# Design review: a nanobody against a DUF1905 protein

The target is a DUF1905 domain-containing protein from Parasphingorhabdus.

Target sequence: MSNHAYMITNELWTWTSENRRGNYHFLSVPDDIEKEIRTHAAVRRLELGLPTKRGWGAVKVEATIGKTVWQTSMFPGIDENAYVLPVKASVRKAEGIVVGNKVSCKLELL

Starting nanobody, numbered sequentially along the chain: DVQLQASGGGSVQAGGSLRLSCVASQNGVFRYTVGWYRQVPGSQRERVALIFLDSIDYAGSVEGRFTISRDNAKNSIYLQMNNLKPEDSAVYYCRARYGGTYWGQGTQVTVSS

Backbone model:
């Protein structure tokens, strides 16, 4: 199994909790891409002799938007979204992206 | 396989309280995205309470009356429902996102005037 980058392009969206303590910005990770990444992670762990985790929580990735590279995790989404990728404020500011923009993001399994 | 078991429903007079519980068959199921939903016959299932990341969110109709909580040691989430109204009568479902999506079987809440 070869290790490679995954590309997603989706609209940046925001979520704010009722108590206003949480305000997050996300890109949705399409189901097919999310499943490929999770499968790759499971196979890699098996090949390295590491315990294979069940119940596939957050998946650690290196993300790239434009010139900005950072480490984060993808998480299970709220409704019909398979997984979501948080895009922190420093990245949004550096790349000049706002809610509603179509954003291309490269994901690499860590 | 992941199983969610909901309980704690029942009949109560308006103004009363109930506490719903949902137990998962595996550790970690409630770690990320969990919630309580409700459904009356003929309507779509609606989200009532959500824990997402480190944040909690409620439907406006229940804000201030309902409290969702999580106990990782018991693999459980709860919904404390206070000052119940007849409009709160529904089947209540717990839900978790844990790779896939898992639903409890539902527990009936009936609030009488």
């Amino acid at each position: 199994m070869s290790n490679h980058a995954y590309m997603i392009t989706n609209e940046l969206w925001t979520w704010t909790s009722e108590n206003r303590r949480g305000n997050y910005h996300f890109l949705s990770v399409p189901d097919d891409i999310e499943k490929e990444i999770r499968t790759h992670a499971a196979v890699r762990r098996l090949e390295l002799g590491l315990p294979t985790k069940r119940g596939w929580g957050a998946v650690k990735v290196e993300a790239t938007i434009g010139k900005t590279v950072w480490q984060t995790s993808m998480f299970p989404g709220i409704d019909e979204n398979a997984y979501v990728l948080p895009v922190k404020a420093s990245v949004r500011k550096a790349e000049g992206i706002v809610v509603g923009n179509k954003v291309s993001c490269k994901l690499e399994l860590l | 396989d992941v199983q969610l078991q909901a309980s704690g429903g029942g009949s109560v007079q308006a103004g009363g309280s109930l506490r719903l519980s949902c137990v998962a068959s595996q550790n970690g199921v409630f770690r990320y995205t969990v919630g309580w939903y409700r459904q009356v016959p003929g309507s779509q299932r609606e989200r009532v309470a959500l824990i997402f990341l480190d944040s909690i969110d409620y439907a406006g109709s229940v804000e201030g009356r309902f409290t969702i909580s999580r106990d990782n040691a018991k693999n459980s989430i709860y919904l404390q429902m206070n000052n119940l109204k007849p409009e709160d009568s529904a089947v209540y479902y717990c839900r978790a996102r844990y790779g896939g999506t898992y639903w409890g079987q539902g527990t009936q809440v009936t609030v009488s005037s």

All structures and binding changes here come from computation, not measurement.

## Y32R in the starting design

The Y32R variant's predicted grip on the target is looser than the starting design's. Tyr32, in the binder's CDR1, rests against target Gly57, Ala58, Phe75 and Pro76 and hydrogen-bonds to the Ala58 backbone. With arginine, the complex cannot be modelled reliably. A flexible, charged chain probably substitutes poorly for a ring on this largely nonpolar patch.

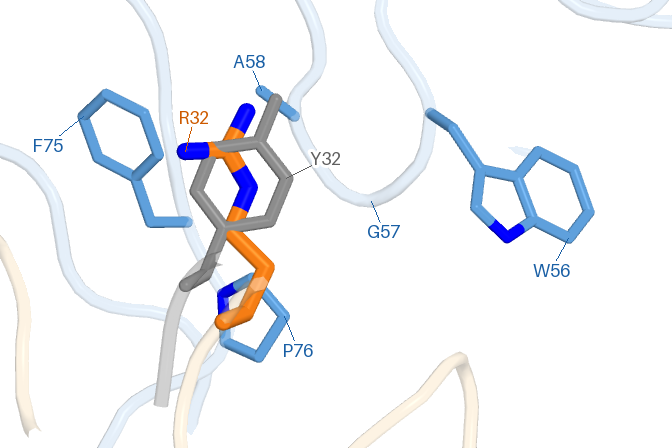
Y32R beside target Trp56, Gly57, Ala58, Phe75 and Pro76, with the old side chain gray, the new one orange and target residues blue. The close-ups each come from a single predicted structure, whose polar contacts are dashed; the text goes by what most predictions agree on, which may be fewer bonds.

## Y98G

With Y98G, the binder is predicted to grip the target better. Tyr98 in CDR3 only grazes target Arg54, while glycine sits lightly against Trp56, Gly57, Pro76 and Tyr83. Binder Val29 and Tyr32 both gain contact with target Trp56, although Tyr32 leaves Gly57. Removing a bulky, little-used ring may let the loops settle around Trp56. This variant becomes the baseline.

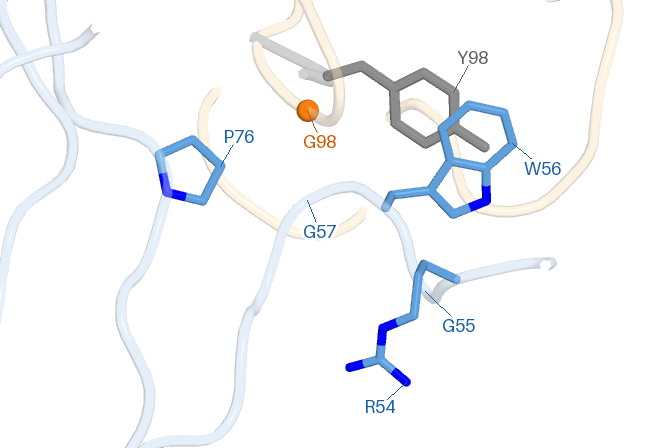
Y98G with target Arg54, Gly55, Trp56, Gly57 and Pro76.

## Y58R

Y58R is predicted to be unfavorable for binding. Tyr58 in CDR2 hardly reaches target Glu18, whereas arginine forms a salt bridge with it. Binder Asp57 also escapes the like charge of Glu18, Thr33 gains a hydrogen bond to the target's Gly77 backbone, and Ser55 meets target Ser17. These changes look helpful and do not explain the loss.

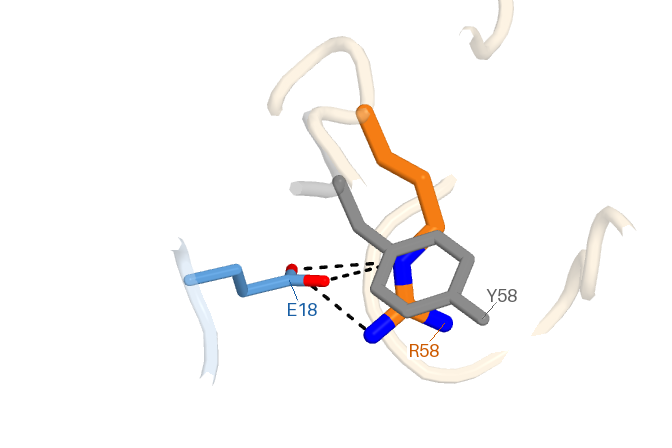
Y58R with target Glu18.

## F52S

The computed outcome for F52S, compared with the baseline, is a large loss. Phe52 in CDR2 lies against target Trp15, Phe26, Gly77 and Ile78, and the serine variant has no dependable placement on the target. A small polar side chain presumably leaves this hydrophobic surface unfilled, suggesting that the phenyl ring is an anchor.

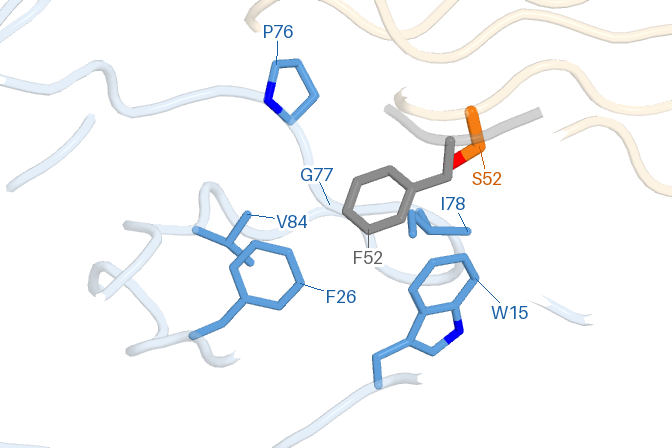
F52S among target Trp15, Phe26, Pro76, Gly77, Ile78 and Val84.

## G99W

The G99W variant's modelled grip is about as tight as before. Gly99 in CDR3 makes only glancing contact with target Arg38, Gly57 and Tyr83. Tryptophan settles against Lys53, Trp56 and Gly57, so there is room for a large ring, but the added contact brings no clear benefit. The baseline keeps glycine.

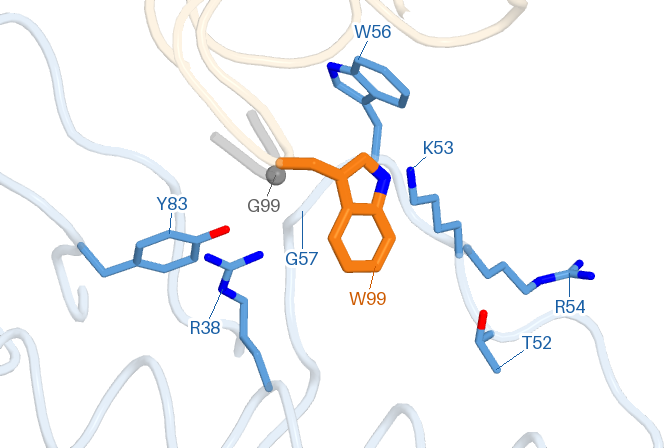
G99W near target Arg38, Lys53, Trp56, Gly57 and Tyr83.

## R97M

With R97M, the binder is expected to hold the target more firmly. Arg97 in CDR3 hydrogen-bonds to the backbone of target Asp79 and Asn81. Methionine trades those bonds for contact with Gly77 and Ile78. Binder Thr33 now touches Gly77 and bonds to its backbone, while Tyr32 regains target Gly57 and loses Phe75. A flexible nonpolar chain may fit this loop without the cost of stripping water from a charge. The edit joins the baseline.

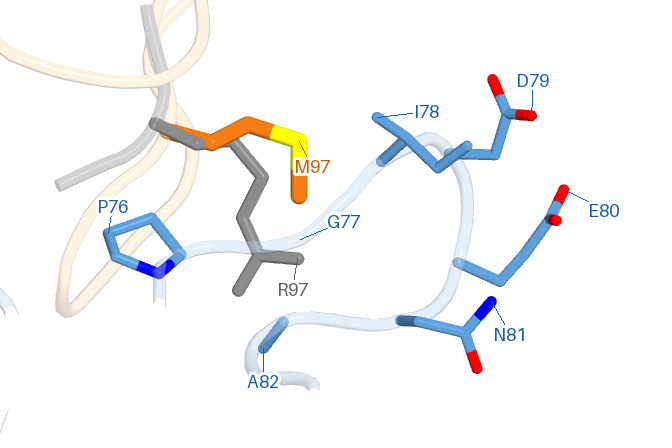
R97M along the target loop from Pro76 to Ala82.

## D57W

D57W is computed to weaken binding. Asp57 in CDR2 touches target Trp15 and Glu18, despite sharing the latter's negative charge. Tryptophan removes that apparent repulsion but keeps only the Trp15 contact. Elsewhere, binder Tyr37 gains a hydrogen bond to target Asp79, and the Gly99 backbone loses one to target Tyr83. Aspartate's fit may matter more than its charge.

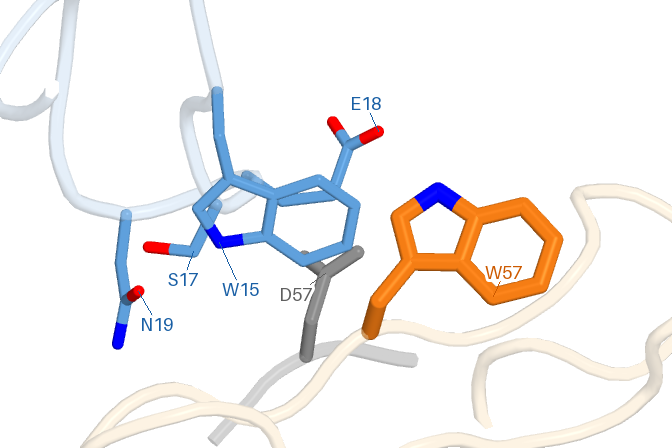
D57W with target Trp15, Ser17, Glu18 and Asn19.

## Y32H

Against the baseline, the predicted outcome for Y32H is a wash. Binder Tyr32 now contacts target Trp56, Gly57, Ala58 and Pro76. Histidine retains Gly57 and Pro76, and the bond from binder Tyr37 to target Asp79 appears again. A smaller flat ring seems sufficient here, though it offers no reason to replace tyrosine.

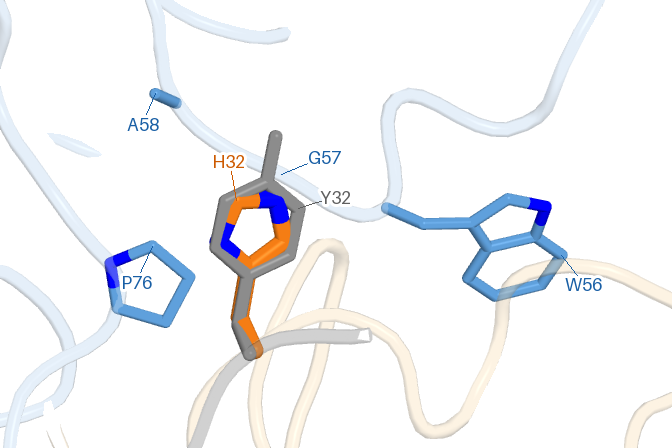
Y32H with target Trp56, Gly57, Ala58 and Pro76.

## S55T

The S55T variant's predicted grip is essentially unchanged. Serine and threonine at this CDR2 position both lean on target Trp15, so the extra methyl group finds no new partner. The binder's Gly99 backbone loses its bond to target Tyr83 without evident cost. Serine stays.

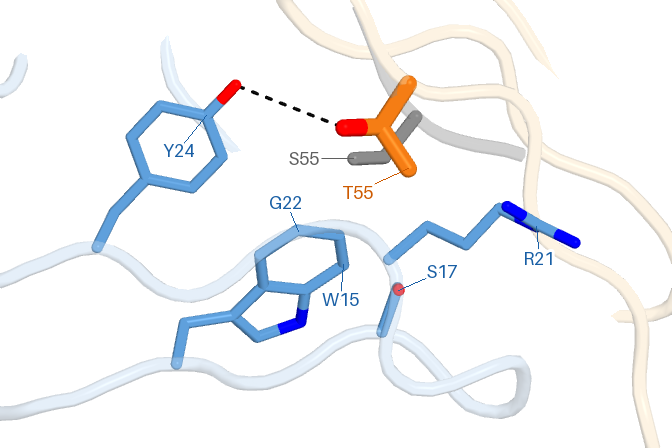
S55T near target Trp15, Ser17, Arg21, Gly22 and Tyr24.

## Y32R with Gly98 and Met97 present

With Y32R on this baseline, the binder is again predicted to grip worse. Arginine keeps the tyrosine's contacts with target Trp56 and Pro76, gives up Gly57 and Ala58, and brings its positive charge near target Arg38. Binder Met97 loses target Gly77, while Asp57 and Glu63 no longer sit close to target Glu18. Poorer fit and repulsion from Arg38 plausibly outweigh that relief.

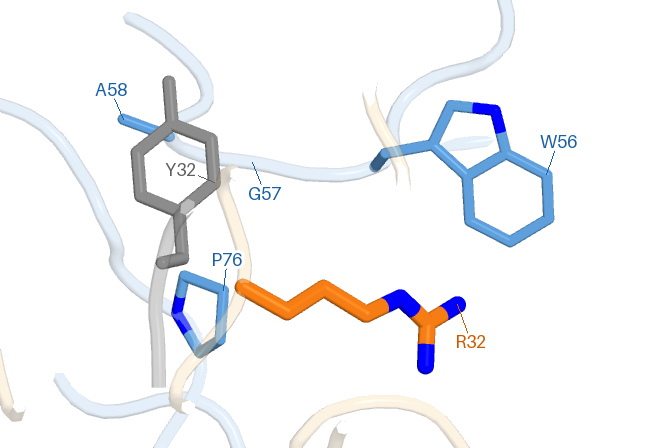
Y32R against target Trp56, Gly57, Ala58 and Pro76.

## Y102F

Y102F is neutral for predicted binding. Either ring at this CDR3 position contacts target Trp56, which suggests that the hydroxyl is dispensable. A new hydrogen bond between binder Ser55 and target Ser17 makes no clear difference. The baseline retains tyrosine.

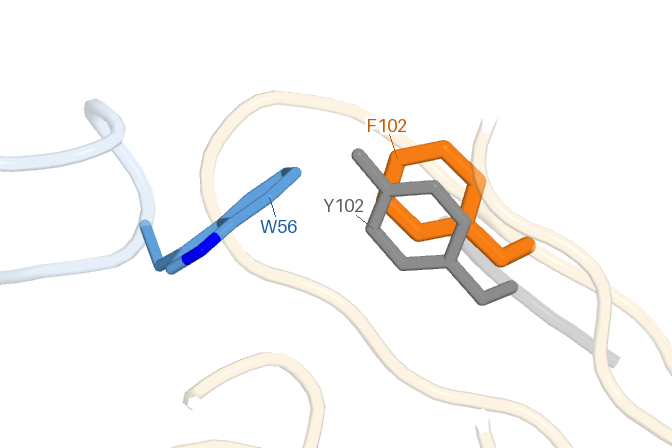
Y102F with target Trp56.

## Y32A

The modelled outcome for Y32A is a large loss relative to the baseline. A methyl group is unlikely to cover the surface that binder Tyr32 spans, from target Trp56, Gly57 and Ala58 across to Pro76, and the predicted docking becomes uncertain. Together with the histidine and arginine variants, this points to a need for a flat ring.

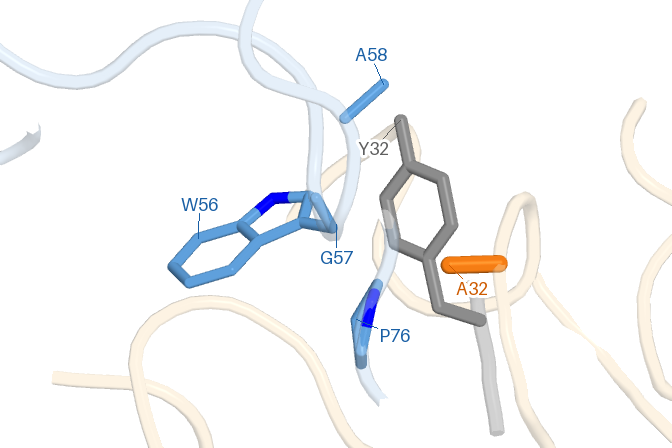
Y32A facing target Trp56, Gly57, Ala58 and Pro76.

## S55N

The S55N variant's computed grip is tighter than before. Asparagine preserves binder Ser55's contact with target Trp15, adds Ser17, and hydrogen-bonds to Tyr24 and the Gly22 backbone. Its amide extends farther than the hydroxyl of serine or threonine, which likely brings these polar partners within reach. Asn55 is carried forward.

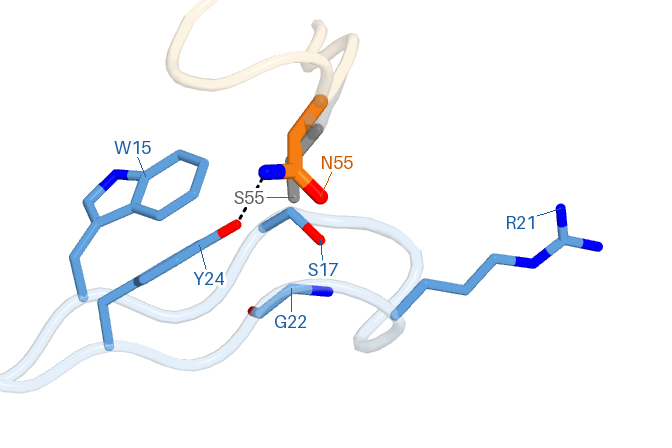
S55N among target Trp15, Ser17, Arg21, Gly22 and Tyr24.

## T33H

With T33H, the binder is predicted to grip far worse. Thr33 in CDR1 sits against target Gly77 and hydrogen-bonds to the backbone of Pro76 and Gly77. The histidine variant yields no trustworthy model of the complex. Its ring is probably too bulky for such a close approach and cannot reproduce the short hydroxyl's bonding geometry.

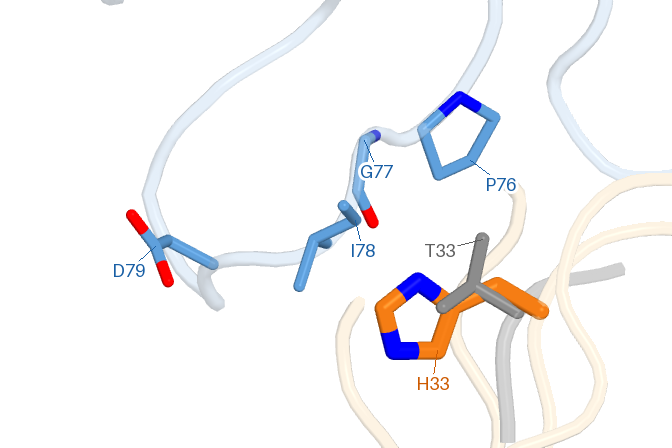
T33H beside target Pro76, Gly77, Ile78 and Asp79.

## Y102F with Asn55 present

Y102F is once more expected to be neutral for binding. Phenylalanine maintains binder Tyr102's contact with target Trp56, and no other contacts change. This supports the reading that the ring does the work. The edit is not adopted.

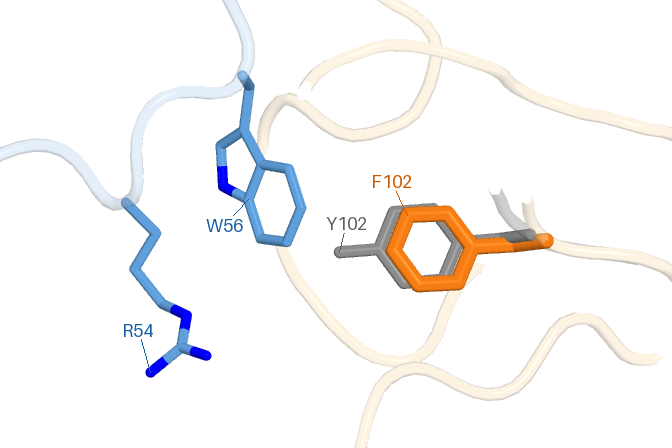
Y102F with target Arg54 and Trp56.

## G99R

Compared with the baseline, G99R gives a large predicted loss. The binder's backbone at position 99 bonds to target Arg38 both before and after, and arginine adds contact with Trp56. Binder Met97 also gains target Ala82, and the Gly98 backbone bonds to target Tyr83. These contacts do not account for the result. Since tryptophan is tolerated on an earlier baseline, charge near target Arg38 and Lys53 is a likelier cause than size.

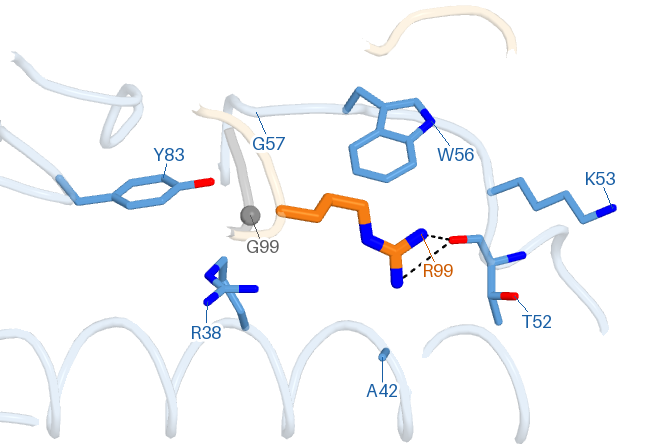
G99R near target Arg38, Lys53, Trp56, Gly57 and Tyr83.

## G28Y

The G28Y variant's predicted hold is firmer than the baseline's. Gly28 in CDR1 only brushes target Trp56. Tyrosine lies against that residue and hydrogen-bonds to it through its own backbone, while binder Val2 loses its contact there. The binder's Gly98 backbone gains bonds to target Tyr83 and the Gly57 backbone, and Tyr37 bonds to target Asp79. Both the aromatic contact and the better-seated CDR3 may contribute. This variant is the new baseline.

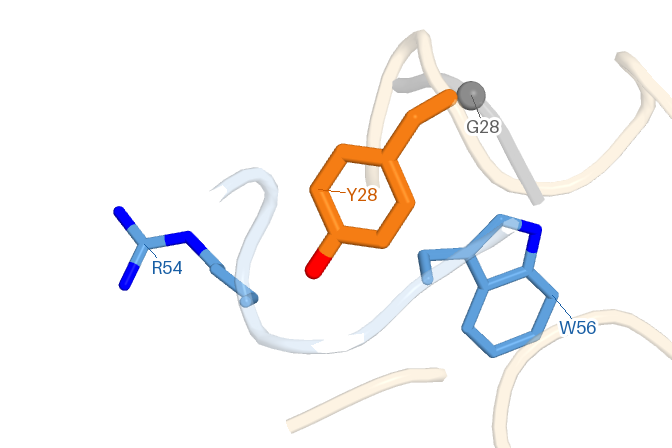
G28Y with target Arg54 and Trp56.

## Y28F

With Y28F, the binder is modelled to grip much worse. Phenylalanine scarcely meets target Trp56, the backbone hydrogen bond disappears, and binder Val2 returns to Trp56. Only a hydroxyl has been removed, and it has no identified partner on the target. It may help position the ring or the loop, but the contacts leave the size of the loss unexplained. Tyr28 stays.

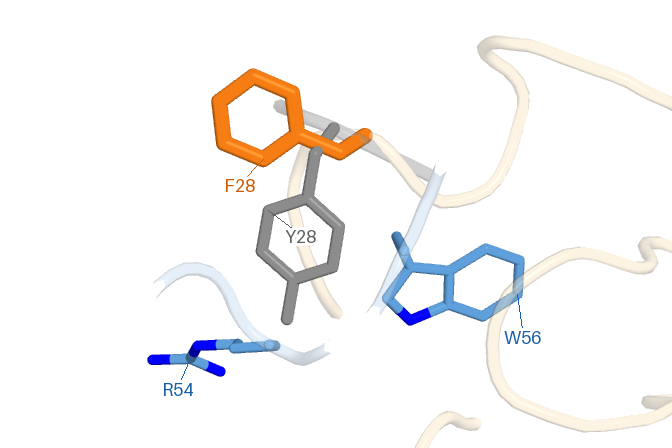
Y28F with target Arg54 and Trp56.

## The resulting design

The best design combines G28Y, S55N, R97M and Y98G. It is predicted to bind far better than the starting nanobody, and its interface is modelled with confidence.

Final sequence: DVQLQASGGGSVQAGGSLRLSCVASQNYVFRYTVGWYRQVPGSQRERVALIFLDNIDYAGSVEGRFTISRDNAKNSIYLQMNNLKPEDSAVYYCRAMGGGTYWGQGTQVTVSS

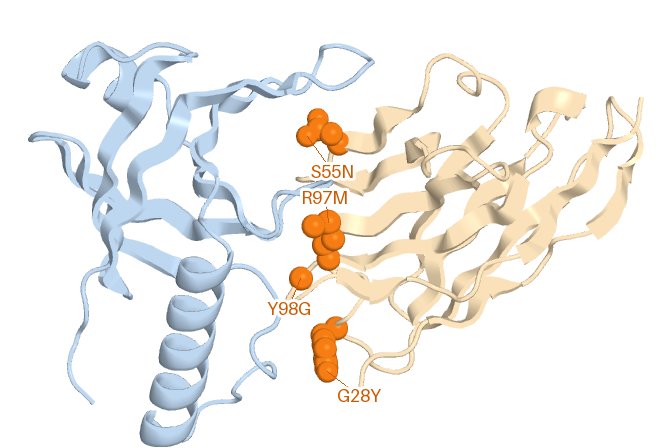
The final complex, with the target pale blue, the binder pale orange and side chains that differ from the start as orange spheres.

## What the target wants from a binder

The predictions favor aromatic and nonpolar contact around target Trp56, supplied by binder Tyr28, Val29, Tyr32 and Tyr102. Position 28 favors tyrosine specifically, position 32 accepts tyrosine or histidine, and position 102 takes tyrosine or phenylalanine. Glycine at 98 lets the binder's backbone approach target Gly57 and Tyr83.

On the hydrophobic surface around target Trp15, Phe26 and Ile78, the predictions favor keeping binder Phe52. Leu50 and Leu53 flank it, though neither is tested. The target's Pro76 to Ile78 stretch suits a small hydrogen-bonding threonine at binder position 33 and a nonpolar methionine at 97. Asparagine at 55 reaches target Ser17 and Tyr24. Binder Tyr37, Arg47 and Arg95, also untested, provide polar contacts to target Asp79.

The predictions disfavor shrinking binder residues 32 or 52, putting histidine at 33, and placing arginine at 32 or 99, near target Arg38. Neither D57W nor Y58R helps, although both improve the apparent charge balance around target Glu18, so an added salt bridge or a removed repulsion is not enough to expect tighter binding.